A tyrosine, flanked by a lysine and a histidine in a loop, marks the site considered here on an EfeO-type cupredoxin-like domain-containing protein from Mycobacteriales. The binder is a 93-residue helical minibinder. All structures and effects on binding are computed, and are presumably reasonable estimates rather than measurements.

Target sequence: MLAAAFLSGCGGDTQSSSQSAAPLTPLPVVTSAAPASGGDIVISNMSYTVPPSVKPGQQLTIVNNDSENHTVTADANNEFDVRISGGGGRETLTAPTTPGTYPFHCKYHANMQGVLTVA

Starting binder: SLARRMERVVERLLRELGPEHPRIRRAVRRELDRFRRGEVPSAAAAMGRIMEKLHGSGHRRLDRIIDRAFDRPLATDADLERHLDRLEAGLDQ

The two are predicted to dock like this:
């Protein structure tokens, strides 16, 4: 008696509905694939996005998403000076080995400043 | 004027660069034109944009001249004057 009433839908399509019981939370969506931050300095819109901290001697990648050329140049002691071409240029920087804060700038553009924290 | 001096030094830098870098030459001339039209806030800012186009061209003598002359942003007219002094010294050698 019961089966006949629902088979009027006879498309087979109706049978998938019992699967709608979503768990409280589906599997962690790609949000568990948090960005692999912590290794890149990203240049965009004439500004730097810098990892919160890096390890002594860590090798970083600098990615320049601007069309302009930029540098990552230490404010003091010439501890690093890396030029990165525009249009998606990529270069590497080896972080200083002494823990501390290392302010830096672009040598071409005023008001472009960042801080590299080595911990 | 400081602006005219800057333009003369830029023309000397373009002569040193030579004809083999036509994209760089055009980019530098566009920045000069933007400055002449009042689209850049200062001669120091314009020079910073110009150095950004010229530096790293692969022209060895020119890159060396710019490296010796240029280690931080040009914020003031005094910064620009010192930068022009250093560029001229390098070009004169």
């Amino acid at each position: 008696m019961l089966a006949a009433a629902f088979l009027s839908g006879c498309g087979g399509d109706t049978q998938s509905s019992s699967q709608s019981a979503a768990p409280l939370t589906p599997l962690p969506v790609v949000t568990s694939a948090a960005p692999a931050s912590g290794g890149d300095i990203v240049i965009s819109n004439m500004s730097y996005t810098v990892p919160p901290s890096v390890k002594p001697g860590q090798q970083l990648t600098i990615v320049n998403n601007d069309s302009e050329n930029h540098t990552v140049t230490a404010d003091a002691n010439n501890e690093f000076d890396v030029r990165i071409s525009g249009g998606g240029g990529r270069e590497t920087l080896t972080a200083p080995t002494t823990p501390g804060t290392y302010p830096f700038h672009c040598k071409y553009h005023a008001n472009m400043q960042g801080v590299l924290t080595v911990a | 004027s400081l602006a005219r001096r800057m333009e003369r030094v830029v023309e000397r830098l373009l002569r040193e660069l030579g004809p083999e870098h036509p994209r760089i030459r055009r980019a530098v001339r566009r920045e000069l034109d933007r400055f002449r039209r009042g689209e850049v806030p200062s001669a120091a800012a314009a020079m910073g944009r110009i150095m950004e186009k010229l530096h790293g061209s692969g022209h060895r003598r020119l890159d060396r001249i710019i490296d010796r002359a240029f280690d931080r942003p040009l914020a003031t007219d005094a910064d620009l004057e010192r930068h022009l002094d250093r560029l001229e010294a390098g070009l004169d050698q």

Initially, binder E52 and H55 in helix 3 meet target N69 and Y108, respectively, while the binder loop carrying F70, D71 and P73 lies along target H105 to A110. Each trial modifies the working design, meaning the best binder so far.

Trial 1 substitutes G to S at position 56 in helix 3 and R to I at position 72 in the loop. G56 grazes target R83, and R72 grazes target H105 and K107. Set against the working design, the variant has far inferior predicted binding. No reliable complex emerges, and such light contacts do not explain the loss.

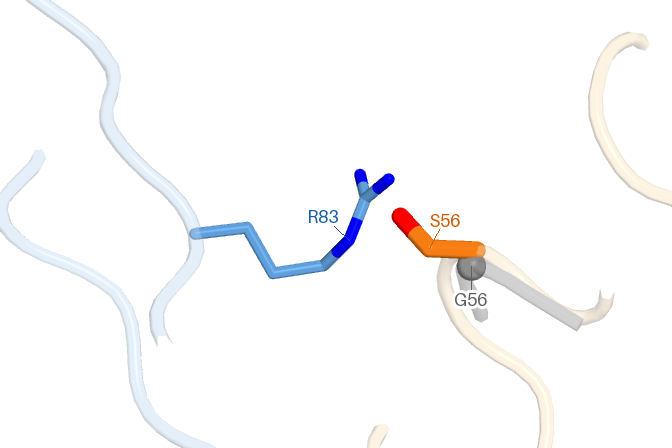
G to S at position 56, overlaid on the earlier pose near target R83, with the old side chain gray, the new one orange and target residues blue. The close-ups each come from a single predicted structure, whose polar contacts are dashed; some don't hold up in repeat predictions, and the text doesn't count them.

Trial 2 substitutes G to W at position 48 and E to N at position 52, both in helix 3. G48 brushes target Y108, while E52 hydrogen-bonds to target N69 and rests against E68, Y108 and H109. Relative to the working design, the pair makes the predicted interaction much weaker. The binder has no dependable placement. Tryptophan may crowd target Y108, or the shorter asparagine may fall short of target N69.

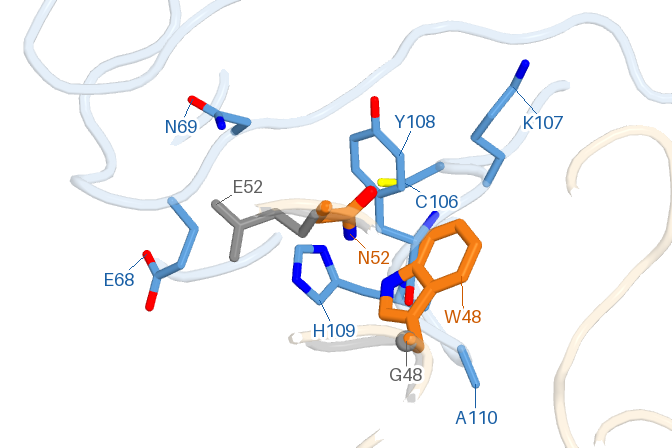
G to W at position 48 and E to N at position 52, overlaid on the earlier pose near target N69 and Y108.

Trial 3 substitutes E to Q at position 52, the partner of target N69, and F to E at position 70, whose ring lies against target K107 and Y108. This combination is expected to worsen binding greatly, and its pose is uncertain. A carboxylate is plausibly a poor replacement for a nonpolar group beside target Y108, though the glutamine may also contribute.

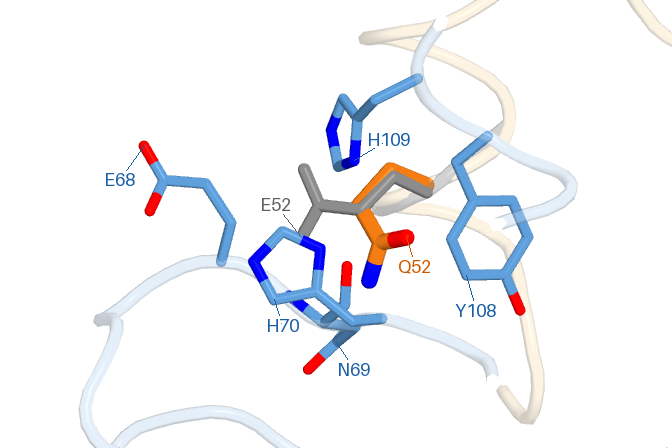
E to Q at position 52, overlaid on the earlier pose near target E68, N69 and Y108.

Trial 4 substitutes R to A at position 30, a helix 2 site without persistent target contact, and E to H at position 52, opposite target N69. Compared with the working design, the variant is computed to bind far less well, and it finds no settled position. Histidine may disrupt the hydrogen bonds to target N69, but an effect of alanine on the binder's fold cannot be excluded.

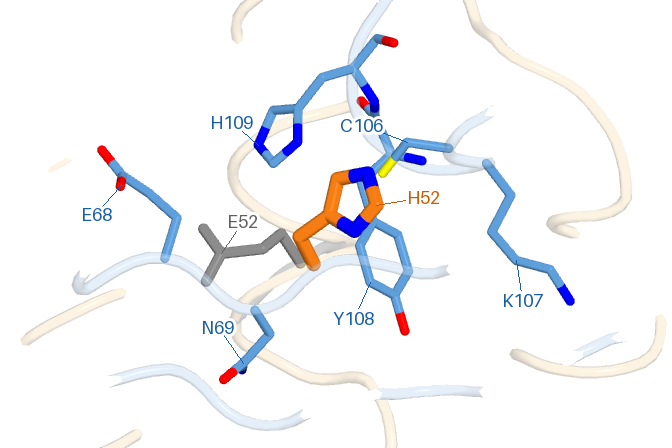
E to H at position 52, overlaid on the earlier pose near target N69, Y108 and H109.

Trial 5 substitutes G to Y at position 56, where glycine only skims target R83. Relative to the working design, this makes the predicted interaction much stronger. Y56 packs against target R83, probably because an aromatic ring offers the arginine a broad surface that glycine lacks. The variant becomes the working design.

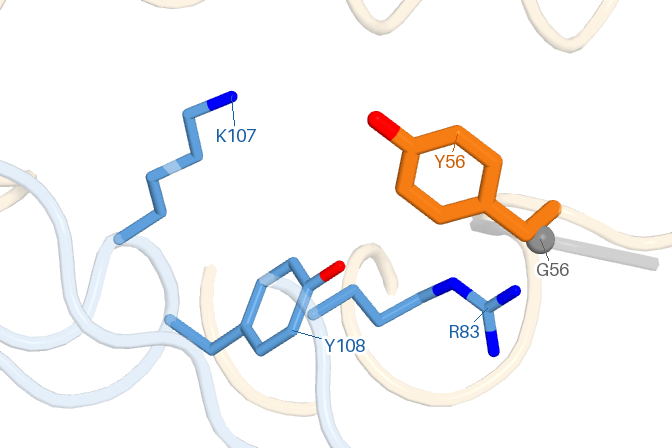
G to Y at position 56, with target R83, K107 and Y108.

Trial 6 substitutes E to F at position 52, which hydrogen-bonds to target N69, and Y to I at position 56, which rests on target R83. Together they are predicted to worsen binding sharply, leaving no credible pose. Phenylalanine has no side-chain hydrogen-bonding group and isoleucine has no ring, and either lack could matter.

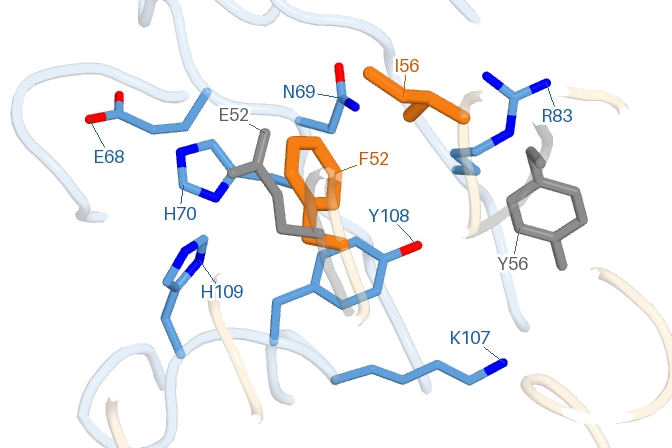
E to F at position 52 and Y to I at position 56, overlaid on the earlier pose near target N69 and R83.

Trial 7 substitutes E to Q at position 52, still bonded to target N69, and L to V at loop position 74, which lightly touches target A110. Against the working design, modelled binding is far inferior, and the placement is unreliable. Glutamine now features in two unfavorable pairs, which casts suspicion on it without isolating it.

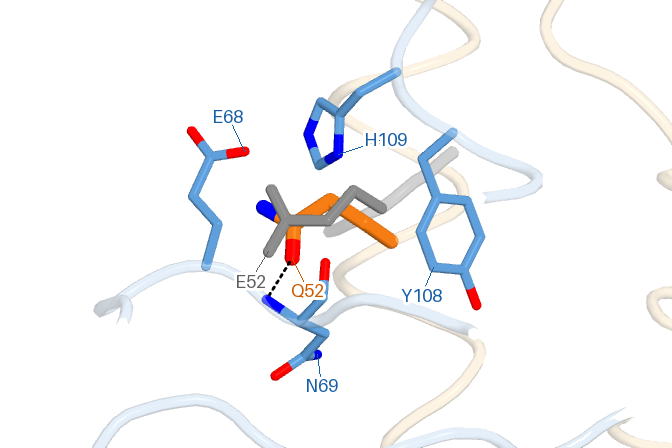
E to Q at position 52, with target E68, N69, Y108 and H109.

Trial 8 substitutes G to N at position 48, at the edge of target Y108, and F to L at position 70, against target K107 and Y108. Relative to the working design, the predicted interaction is stronger. N48 remains peripheral, while L70 keeps the packing and adds a backbone hydrogen bond to target K107. Binder H55, D71 and R72 gain hydrogen bonds to target R83, H105 and D75, respectively, although binder P73 leaves target H105. The smaller leucine may let the loop settle closer, but credit cannot be divided. Both substitutions are carried forward.

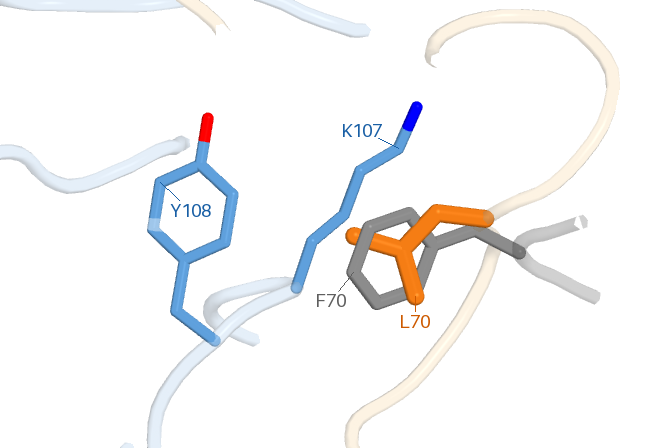
F to L at position 70, with target K107 and Y108.

Trial 9 substitutes N to F at position 48, which brushes target Y108, and L to F at position 70, which contacts target K107 and Y108. The pair is expected to worsen binding substantially, and no trustworthy complex results. The variant differs from the trial 5 design only at position 48, so a ring there probably crowds the interface, as tryptophan may have done.

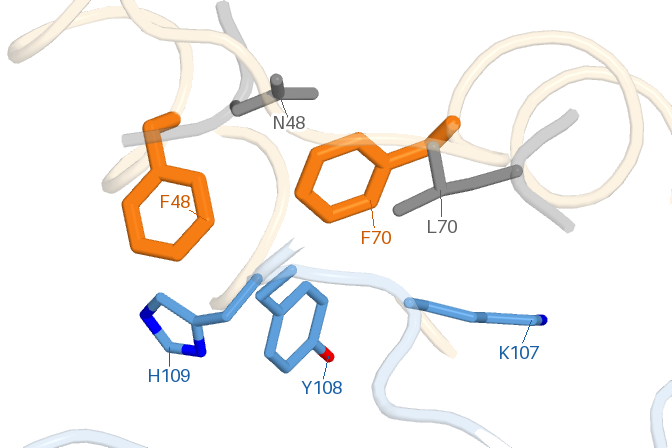
N to F at position 48 and L to F at position 70, with target K107, Y108 and H109.

Trial 10 substitutes D to L at position 67 in helix 4, where the aspartate sits near the like charge of target D81. Set against the working design, the variant has far poorer predicted binding and no well-defined pose. The apparent repulsion does not explain this. With target R83 and K107 also nearby, the aspartate may suit a patch too polar for leucine.

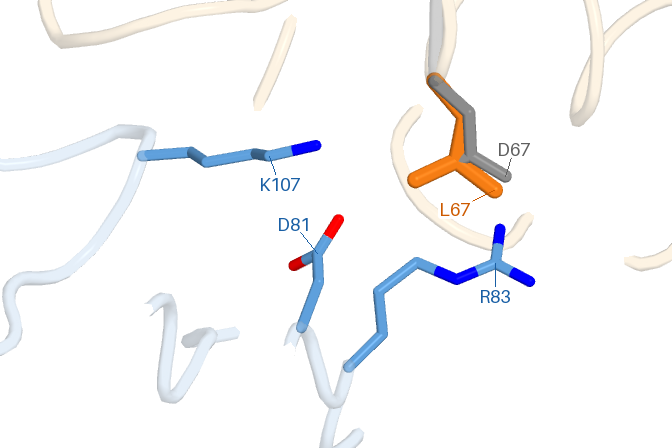
D to L at position 67, overlaid on the earlier pose near target D81, R83 and K107.

Trial 11 substitutes E to Y at position 52, which contacts target E68, N69 and Y108, and Y to W at position 56, which lies on target R83. Relative to the working design, the computed interaction is stronger. Y52 retains a hydrogen bond to the target N69 backbone and packs against N69 and Y108. W56 spreads across target N69, H70, T71, R83, I84, S85 and Y108, hydrogen-bonding to S85. The backbones of binder M51 and D67 gain bonds to target Y108 and K107, respectively, while binder L70 stops packing against target K107 and binder R72 releases target D75. The broad indole plausibly fills space between the target's strands and loop, though neither substitution is tested alone. Both enter the working design.

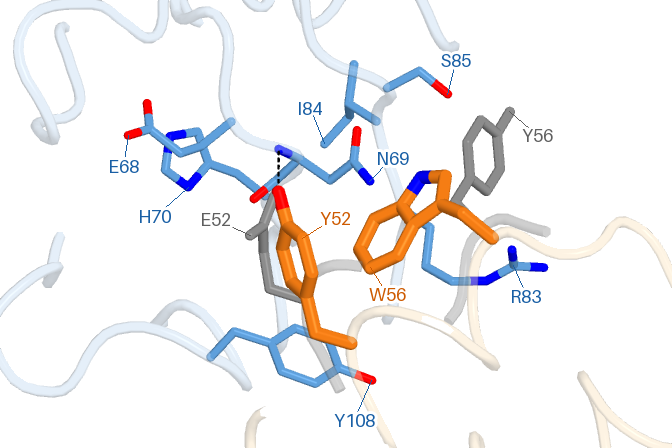
E to Y at position 52 and Y to W at position 56, with target N69, H70, R83, S85 and Y108.

Trial 12 substitutes L to I at position 70 and R to K at position 72. L70 rests on target Y108 and bonds through its backbone to target K107, while R72 packs against and hydrogen-bonds to target H105. These conservative changes are predicted to worsen binding greatly. Both new residues still pack, but both hydrogen bonds disappear. Binder M51 loses target Y108 and binder H55 loses its backbone bond to target R83, which new packing by binder Y52 and H55 apparently cannot offset. Isoleucine's branching near the backbone or lysine's lack of a guanidinium group may shift the loop.

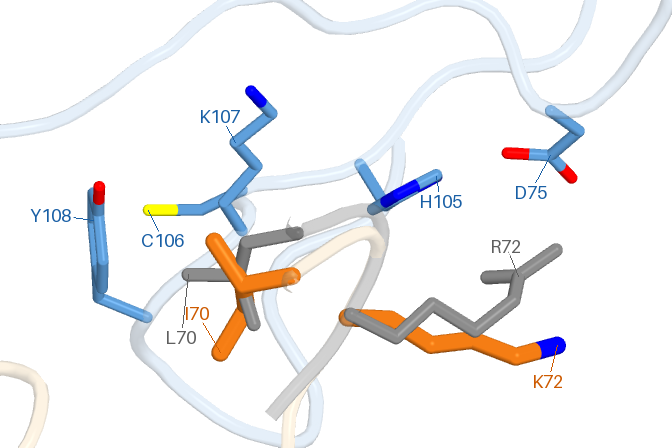
L to I at position 70 and R to K at position 72, with target H105, K107 and Y108.

Trial 13 substitutes Y to Q at position 52, against target N69 and Y108, and D to L at loop position 71, whose backbone bonds to target H105. Compared with the working design, predicted binding is far inferior, with no convincing pose. Glutamine gives up the ring's packing surface, and leucine could alter the loop's shape, so the cause is ambiguous.

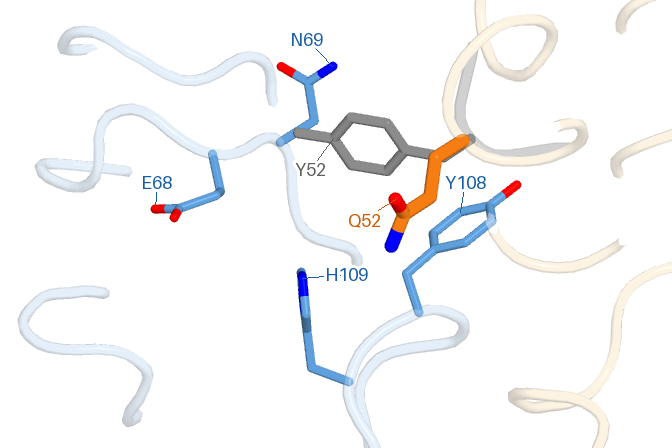
Y to Q at position 52, overlaid on the earlier pose near target N69 and Y108.

Trial 14 substitutes R to Y at position 72, the arginine bonded to target H105. Relative to the working design, this makes the modelled interaction much weaker, and the binder cannot be placed with confidence. Together with the isoleucine and lysine variants, this suggests that arginine's reach and hydrogen-bonding geometry matter more than bulk or charge alone.

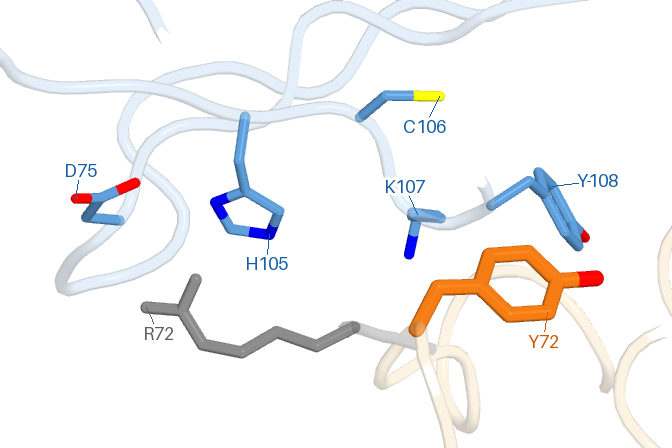
R to Y at position 72, overlaid on the earlier pose near target D75 and H105.

Trial 15 substitutes L to Y at position 70, where leucine touches target Y108 and bonds to target K107. The change is expected to worsen binding markedly. Y70 still meets target Y108, but the backbone bond to K107 is lost, as are binder M51's contacts with target Y108 and binder Y52's packing against target N69. The larger ring probably nudges helix 3 out of position.

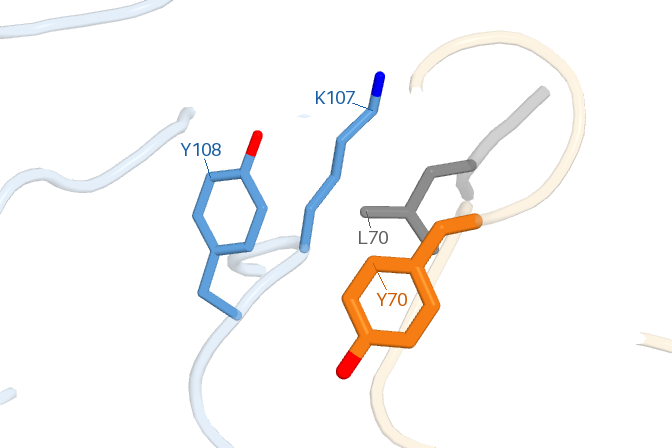
L to Y at position 70, with target K107 and Y108.

Trial 16 substitutes D to A at position 63 and D to E at position 67, both in helix 4. Each aspartate forms a salt bridge with target R83, and D67 also bonds through its backbone to target K107. Set against the working design, the variant shows far inferior computed binding and no stable placement. Alanine removes a charge partner of target R83, while the longer glutamate may misalign the other or approach target D81 too closely.

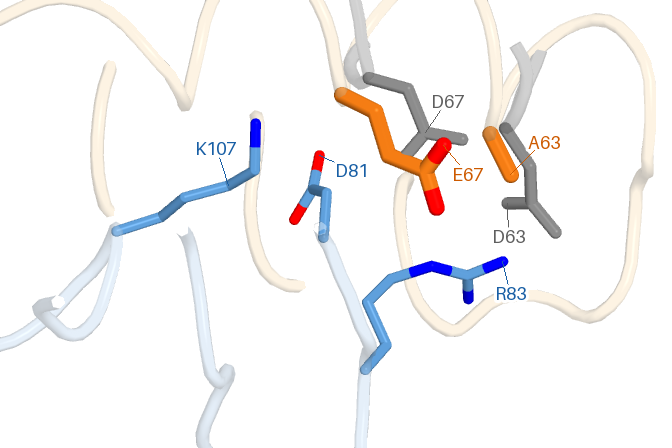
D to A at position 63 and D to E at position 67, overlaid on the earlier pose near target D81, R83 and K107.

The best design is that of trial 11, which differs from the start by N48, Y52, W56 and L70. Its interface is modelled with confidence, and it is predicted to bind far better than the starting binder.

Final binder: SLARRMERVVERLLRELGPEHPRIRRAVRRELDRFRRGEVPSAAAAMNRIMYKLHWSGHRRLDRIIDRALDRPLATDADLERHLDRLEAGLDQ

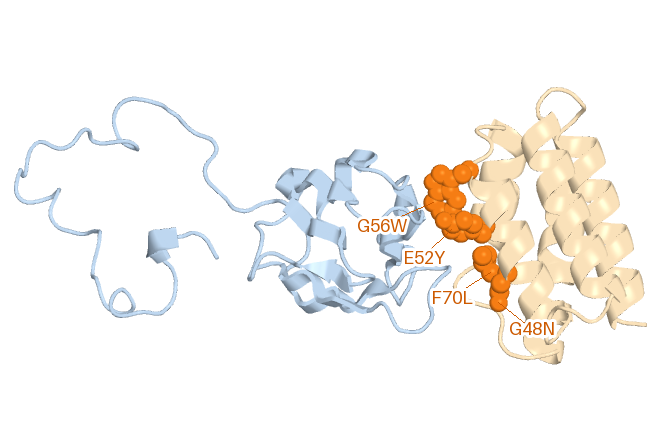
The final complex, with the target pale blue, the binder pale orange and side chains that differ from the start as orange spheres.

The predictions favor a binder that surrounds target Y108 and engages target R83. In helix 3, they favor a large aromatic at position 56, the site of the clearest single gain, with tryptophan paired with a tyrosine at 52 that hydrogen-bonds to the target N69 backbone. Binder M51 and H55 complete the contacts around target Y108. In helix 4, aspartates at 63 and 67 suit target R83. In the binder loop, leucine at 70, D71, arginine at 72 and P73 follow the target from H105 to H109, relying partly on backbone hydrogen bonds.

The predictions disfavor aromatic bulk at position 48, leucine at 67, and tyrosine at 70 or 72. Variants with N, Q, H or F at position 52 also fare poorly, although always alongside a second substitution. Even conservative changes in the loop warrant caution, since packing can survive while the hydrogen bonds that appear to position it are lost.